# Shaping a nanobody against a Pectinatus DUF1659 protein

The target was a DUF1659 domain-containing protein from Pectinatus, and the sequence used may represent a single domain of it. The binder was a nanobody (VHH) of 125 residues.

Target sequence: MAATKTEQSTKLIVKVQTGLTASGEPKFSQRNFASINAAATDDSLLSAGNALGALQEYPVGAVMRQDVCTLSEA

Starting nanobody: EVQLVESGGGLVQPGGSLRLSCAASGVTGSTIEMGWFRQAPGKGREFVATHQILRFRDRTNYADSVKGRFTISRDNAGNSVYLQMNSLRAEDTAVYYCLFALQLPGRSGALRVYWGQGTQVTVSS

The site combined two stretches of the target. One ran from Gln17 to Phe28, with strand residues flanking a short loop. The other led from a helix, through a loop bearing Glu57, Tyr58, Pro59 and Val60, into a strand at Gly61. The nanobody approached with all three binding loops, CDR1 to CDR3, and part of its framework. Its residues are numbered sequentially, without an antibody numbering scheme.

Nothing was assayed: every structure and every effect on binding was a model's prediction. Each candidate was built from the running best and compared with it.

## CDR2 and neighbouring contacts

After Q52E/L54F/R57G/S108T, the binder was predicted to bind more loosely. In CDR2, Gln52 had hydrogen-bonded to the backbone of target Thr18, Leu54 had rested against target Glu57 and Tyr58, and Arg57 had formed a salt bridge with that glutamate. CDR3's Ser108 had only grazed the target. The candidate had no reliable pose. Removing a positive charge and adding a negative one near an acidic residue may have hurt, but no substitution was tested separately.

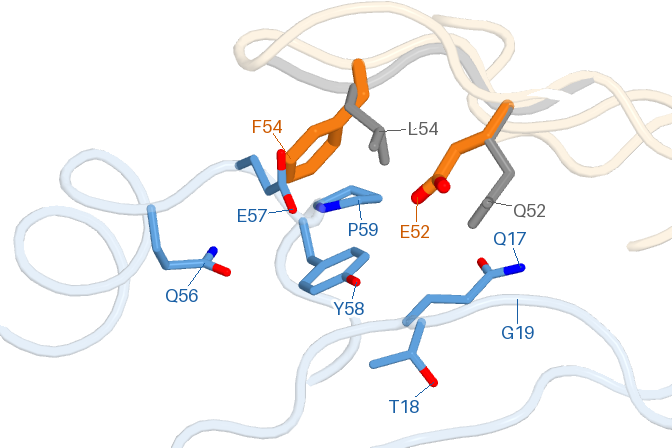
L54F and Q52E overlaid on the earlier pose near target Thr18, Glu57 and Tyr58, with old side chains gray, new ones orange and target residues blue. In every panel, a dashed line is a polar contact in that particular model; a bond that most other predictions lack is treated as absent in the text.

The R55I variant showed a predicted loss of affinity. Arg55 of CDR2 had hydrogen-bonded to the backbone of target Ala54, packed against Ala54 and Glu57, and paired its own backbone with Glu57's. Isoleucine is branched, shorter and unable to donate side-chain hydrogen bonds, which may explain why it could not be placed with confidence.

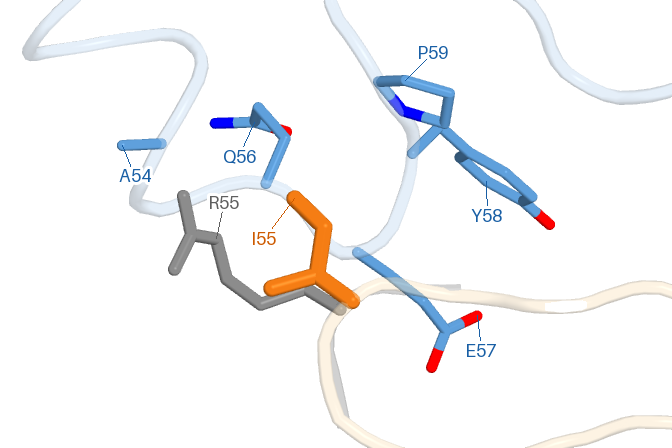
R55I beside target Ala54, Gln56 and Glu57.

Benchmarked against the running best, E33L ranked lower for predicted binding. Glu33 of CDR1 had lain against target Gly19 and Leu20. Leucine might seem a natural partner for them, yet no dependable pose emerged. The packing alone did not explain this preference for glutamate.

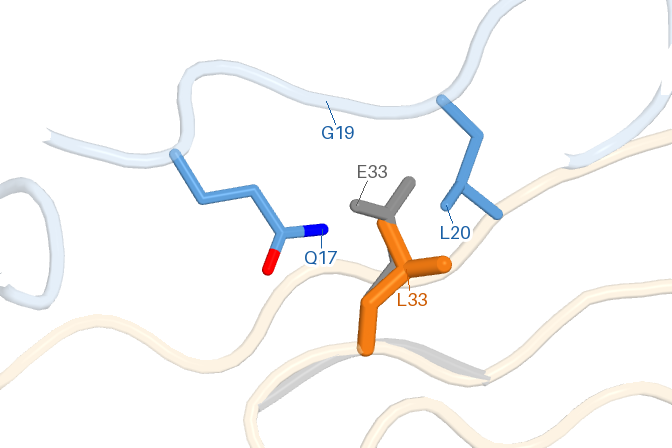
E33L overlaid on the earlier pose, near target Gln17, Gly19 and Leu20.

Engineered into the running best, Q52Y/R59H was predicted to loosen binding. It replaced the CDR2 side chains that hydrogen-bonded to the target's Thr18 backbone and Tyr58. The new pose was uncertain. Rigid rings may have been unable to put their polar atoms where the flexible glutamine and arginine had.

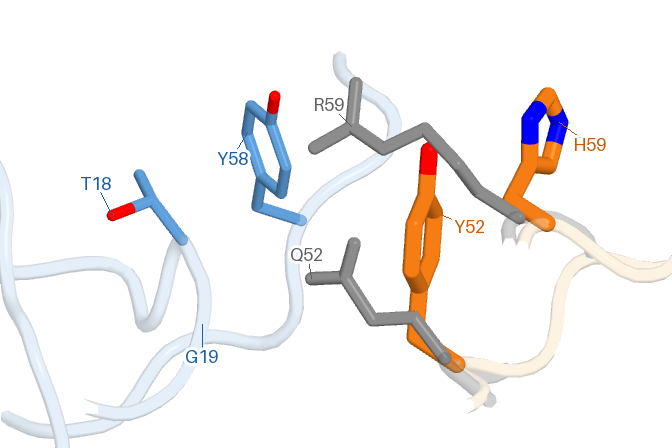
Q52Y and R59H overlaid on the earlier pose, near target Thr18 and Tyr58.

## CDR3 and the surface around target Phe28

Carrying L54H/L111Y, the binder was expected to bind worse than the running best. Binder Leu54 had packed against target Glu57 and Tyr58, and CDR3's Leu111 against target Gln17 and Phe28. Both became rings with polar groups, and without a trustworthy pose their effects could not be told apart.

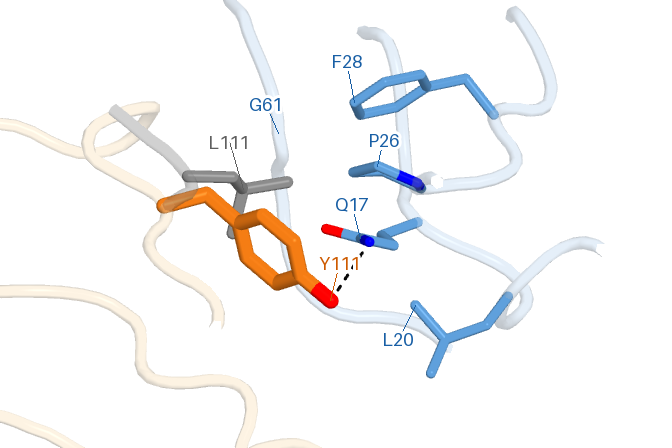
L111Y among target Gln17, Pro26 and Phe28.

After L111Q, the binder was predicted to bind tighter, and this candidate became the running best. Binder Gln111 still met target Phe28 but no longer packed against Gln17. Binder Glu33 and Leu99 also lost contact with target Gly19 and Gly24, respectively. The contacts therefore offered no explanation for the gain.

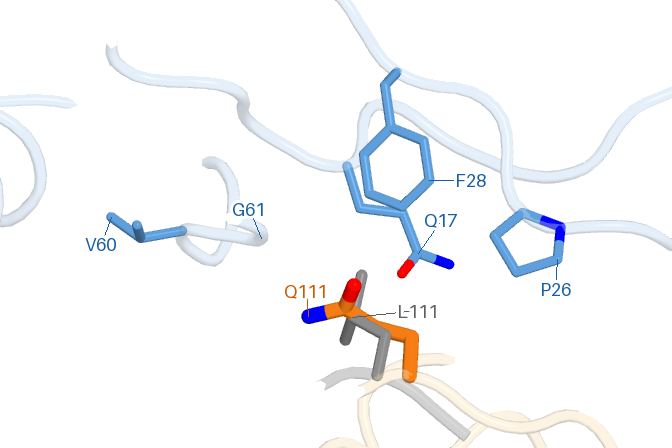
L111Q near target Gln17, Phe28 and Gly61.

The L99D/Q103F/S108D/V113H variant showed a large predicted loss of affinity. All these substitutions lay in CDR3. Asp99 gave up leucine's contact with target Leu20, Phe103 traded a hydrogen bond to the target's Val60 backbone for packing on Pro59, and His113 met target Gly24 instead of Pro26. Asp108 stayed peripheral.

The pose shifted, bringing binder Phe56 onto target Leu55 and Ala101 onto target Leu20, while binder Phe37 and Gln111 lost their packing. Placing a charge beside a hydrophobic target residue and removing a hydrogen bond were both plausible costs.

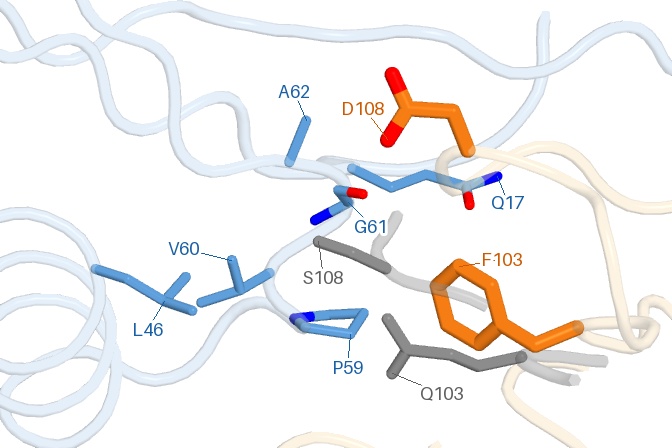
Q103F and S108D near target Pro59, Val60, Gly61 and Ala62.

## Polar side chains facing the target's backbone

Compared with the running best, E33R/Q52S ranked far lower for predicted binding. Binder Glu33, which had touched target Leu20, became larger and opposite in charge. Binder Gln52 became a serine, probably too short to reach the backbone of target Thr18. No reliable pose was available to distinguish these explanations.

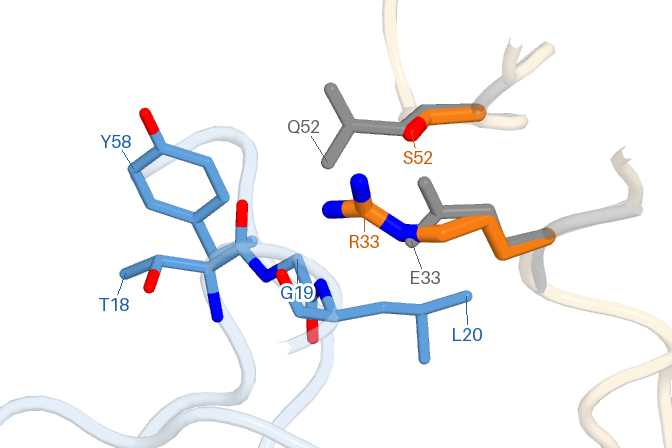
E33R and Q52S overlaid on the earlier pose, near target Thr18, Gly19 and Leu20.

Introducing Q52T/R55S/Q103T/V113S was predicted to loosen binding greatly. In the running best, binder Gln52 reached the target's backbone at Thr18, Arg55 at Gly53 and Gln56, and Gln103 at Val60, while Val113 packed on target Pro26. The candidate's position on the target was unresolved. Serine and threonine can form hydrogen bonds, but they probably lacked the reach of the long side chains they replaced.

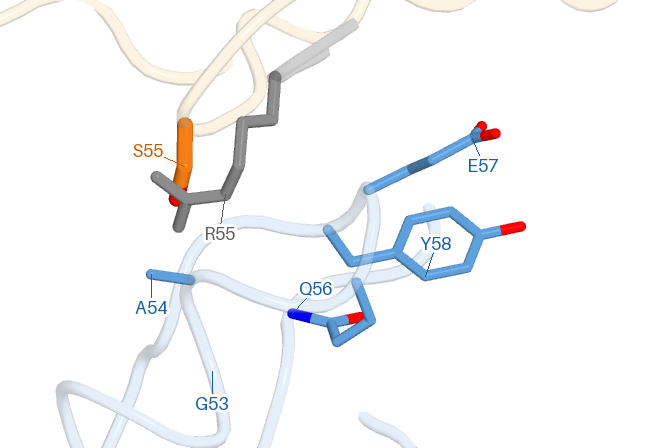
R55S near target Gly53, Ala54, Gln56 and Glu57.

## Around target Gln17, Pro26 and Gly61

Carrying I32T/Q103R/S108P/Q111F, the binder was expected to bind better, and it became the running best. CDR1's Thr32 kept isoleucine's packing on target Pro59 and added a hydrogen bond to target Gln17. Binder Arg103 preserved the bond to the target's Val60 backbone, while Pro108, like the serine before it, only brushed target Gly61.

Where binder Gln111 had packed only on target Phe28, Phe111 also covered Gln17, Pro26 and Gly61. Binder Glu33 gained a hydrogen bond to target Gln17 and regained Gly19. Broader packing and new polar contacts plausibly both helped, though the gain belonged to the set.

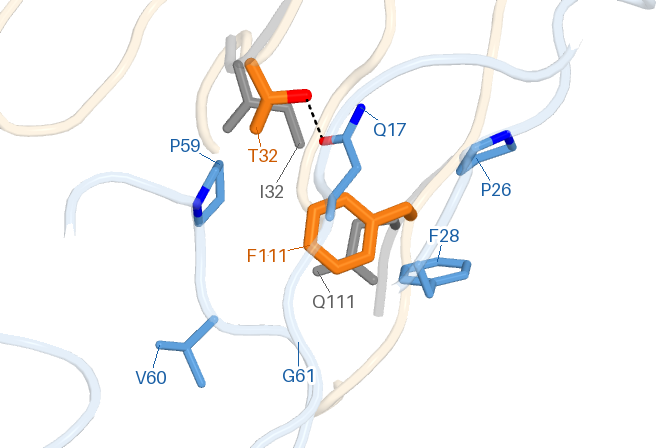
Q111F and I32T among target Gln17, Pro26, Phe28 and Pro59.

After A101L/G109S, the binder was again predicted to bind tighter, and both CDR3 substitutions were carried forward. Ala101 had scarcely reached target Gln17 and Leu20, whereas Leu101 packed against them and Pro26. Ser109 kept glycine's backbone hydrogen bond with target Gly61. Filling space with leucine was the more visible explanation, but it was not tested alone.

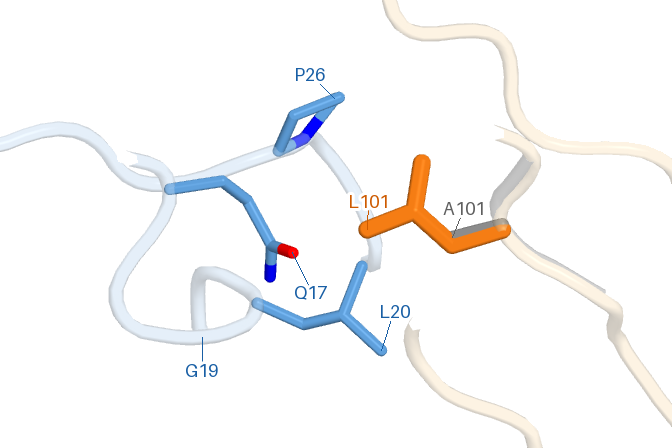
A101L beside target Gln17, Leu20 and Pro26.

The T50L/R59G/R103P/V113F variant showed a large predicted drop in affinity and had no dependable pose. Binder Arg59 had by now formed a salt bridge with target Glu57 alongside its hydrogen bond to Tyr58, and Arg103 had bonded to the target's Val60 backbone. Glycine and proline could supply none of these side-chain interactions. Enlarging binder Thr50, which grazed target Leu20, and Val113, which lay on target Pro26, may also have caused crowding.

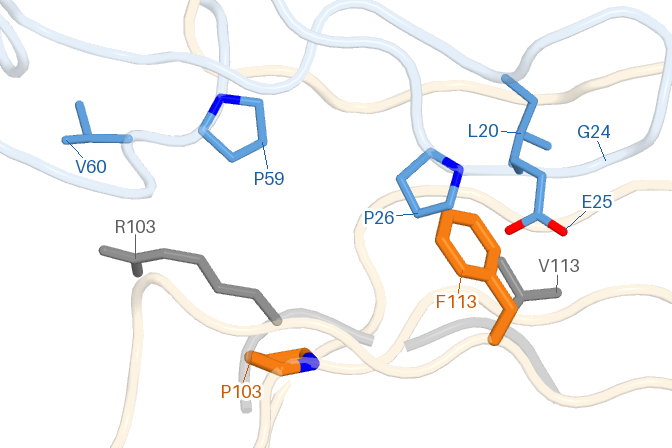
V113F and R103P overlaid on the earlier pose, near target Pro26, Pro59 and Val60.

Benchmarked against the running best, P108S/F111V ranked lower for predicted binding. Binder Pro108 had settled against target Ala62, but serine found no lasting contact. Val111 retained target Gln17, Pro26 and Phe28 while losing Phe111's reach to Pro59, Val60 and Gly61. Binder Leu99 picked up target Gly24, but Ser109's backbone bond to target Gly61 disappeared. Together these changes suggested that CDR3 had loosened along that edge.

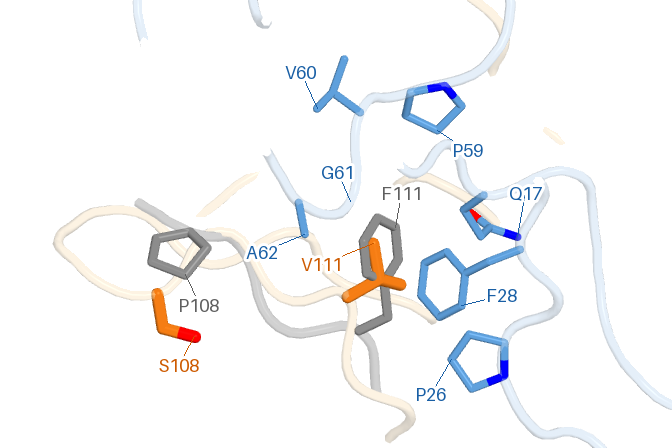
F111V and P108S near target Phe28, Pro59, Gly61 and Ala62.

Engineered into the running best, E33H/R59Y/R103L/F111V was predicted to weaken binding greatly. It replaced the binder's Glu33, Arg59 and Arg103, which had made polar contacts with target Gln17, with Glu57 and Tyr58, and with the Val60 backbone, respectively. It also shrank the broadly packed Phe111. With no reliable pose, the loss could not be assigned to any one change.

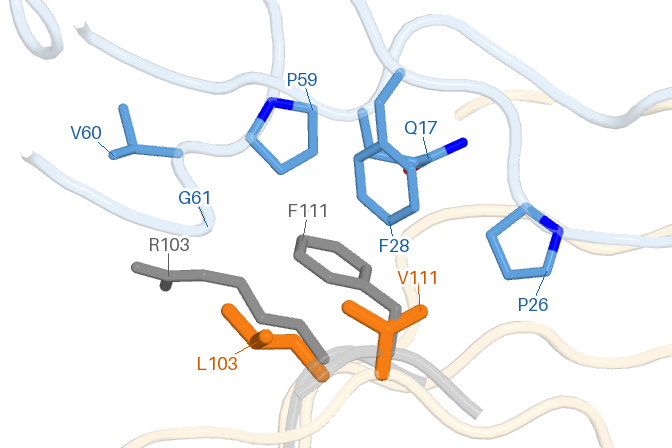
F111V and R103L overlaid on the earlier pose, near target Phe28, Pro59 and Val60.

Carrying T32N/F56H, the binder was expected to bind worse than the running best. Binder Asn32 still packed on target Pro59 but lost threonine's hydrogen bond to Gln17. In CDR2, His56 did not sustain phenylalanine's packing on target Gln56 and Glu57. Binder Pro108 and Ser109 also lost their contacts with target Ala62 and Gly61, suggesting that the disturbance spread to CDR3.

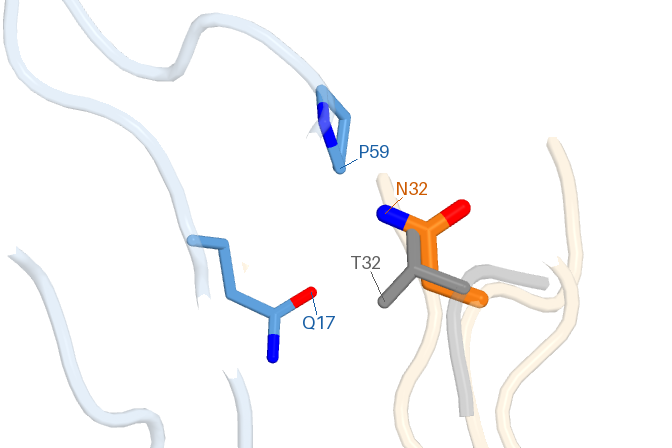
T32N beside target Gln17 and Pro59.

## CDR3 between target Leu20 and Gly61

After L99W, the binder was predicted to bind more loosely. Binder Trp99 packed on target Leu20, as leucine had, but its neighbours rearranged. Binder Phe37 and Val113 gained contact with Leu20, Glu33 and Leu101 lost it, and Phe37 left target Gly24. The bulky ring seemed to disrupt an existing fit.

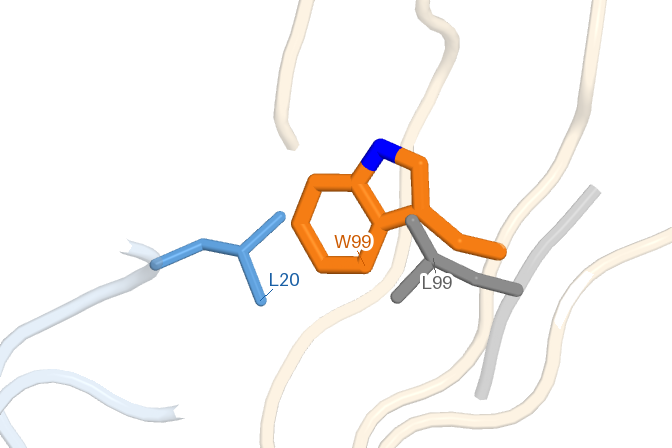
L99W beside target Leu20.

The S109Y variant had about the same predicted affinity as the running best and was not kept. Binder Tyr109 preserved the backbone hydrogen bond with target Gly61 and added packing there, while binder Phe111 lost target Val60. A bond made through the main chain plausibly explained why such different side chains were tolerated.

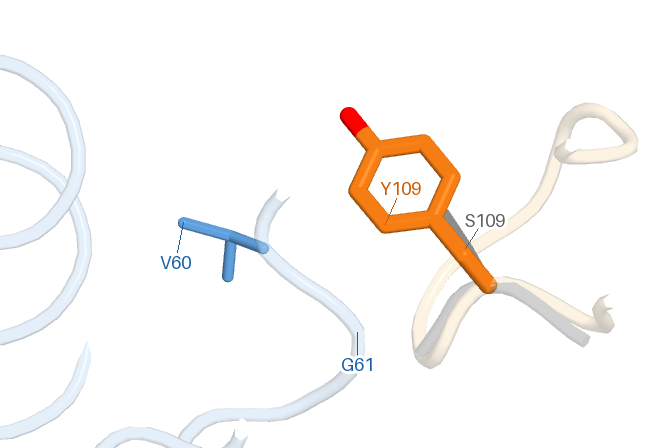
S109Y near target Val60 and Gly61.

Set against the running best, F111L ranked lower for predicted binding. Binder Leu111 held target Gln17, Phe28 and Gly61 but missed Pro26, Pro59 and Val60. Binder Leu99 gained target Gly24, yet Leu101, Pro108 and Ser109 lost their respective contacts with target Leu20, Ala62 and Gly61. This single substitution isolated phenylalanine's advantage over leucine in this background, suggesting that the ring also steadied the surrounding loop.

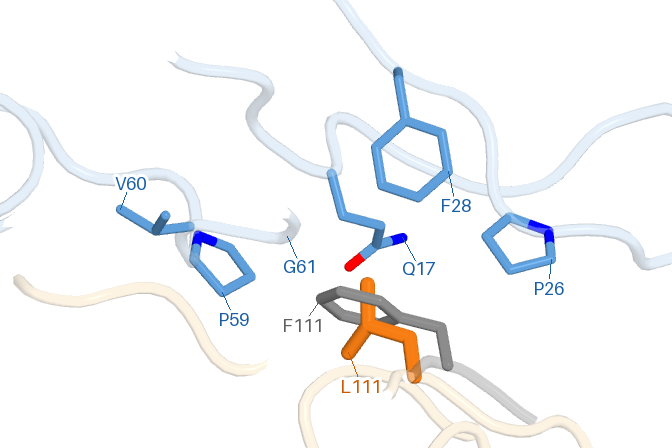
F111L among target Gln17, Pro26, Phe28, Pro59, Val60 and Gly61.

## The assembled interface

The best design overall carried I32T/A101L/Q103R/S108P/G109S/L111F, having reached Phe111 by way of glutamine. It ranked far above the starting nanobody for predicted binding, and its modelled interface was moderately confident.

Final nanobody: EVQLVESGGGLVQPGGSLRLSCAASGVTGSTTEMGWFRQAPGKGREFVATHQILRFRDRTNYADSVKGRFTISRDNAGNSVYLQMNSLRAEDTAVYYCLFLLRLPGRPSAFRVYWGQGTQVTVSS

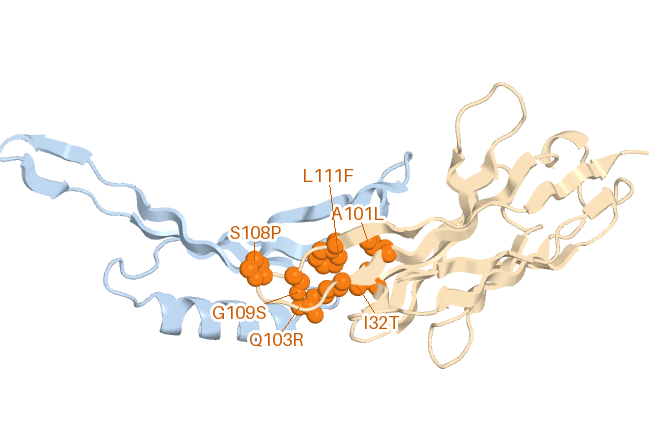
The final complex, with the target pale blue, the binder pale orange and side chains that differ from the start as orange spheres.

## What this target wants from a binder

The predictions favored fitted hydrophobic packing from CDR3. Phenylalanine at binder position 111 spanned the target from Gln17, Pro26 and Phe28 to Pro59, Val60 and Gly61. Leucines at binder positions 99 and 101 met target Leu20, Val113 met target Pro26, and Pro108 met target Ala62. Framework Phe37 and Trp115 covered the target's loop around Gly24. Binder position 109 accepted serine or tyrosine, both preserving its backbone bond to target Gly61.

They also favored polar side chains of suitable reach: binder Thr32 and Glu33 for target Gln17, Gln52 for the Thr18 backbone, and arginine or glutamine at 103 for the Val60 backbone. In CDR2, Arg55 bonded to the target's backbone, Arg57 and Arg59 paired with target Glu57, and Leu54 and Phe56 packed alongside.

The clearest changes to avoid, each predicted to weaken binding on its own, were binder R55I, E33L, L99W and F111L. Combinations that removed CDR2's arginines or replaced its Gln52 also fared poorly, though they left the contribution of each position uncertain.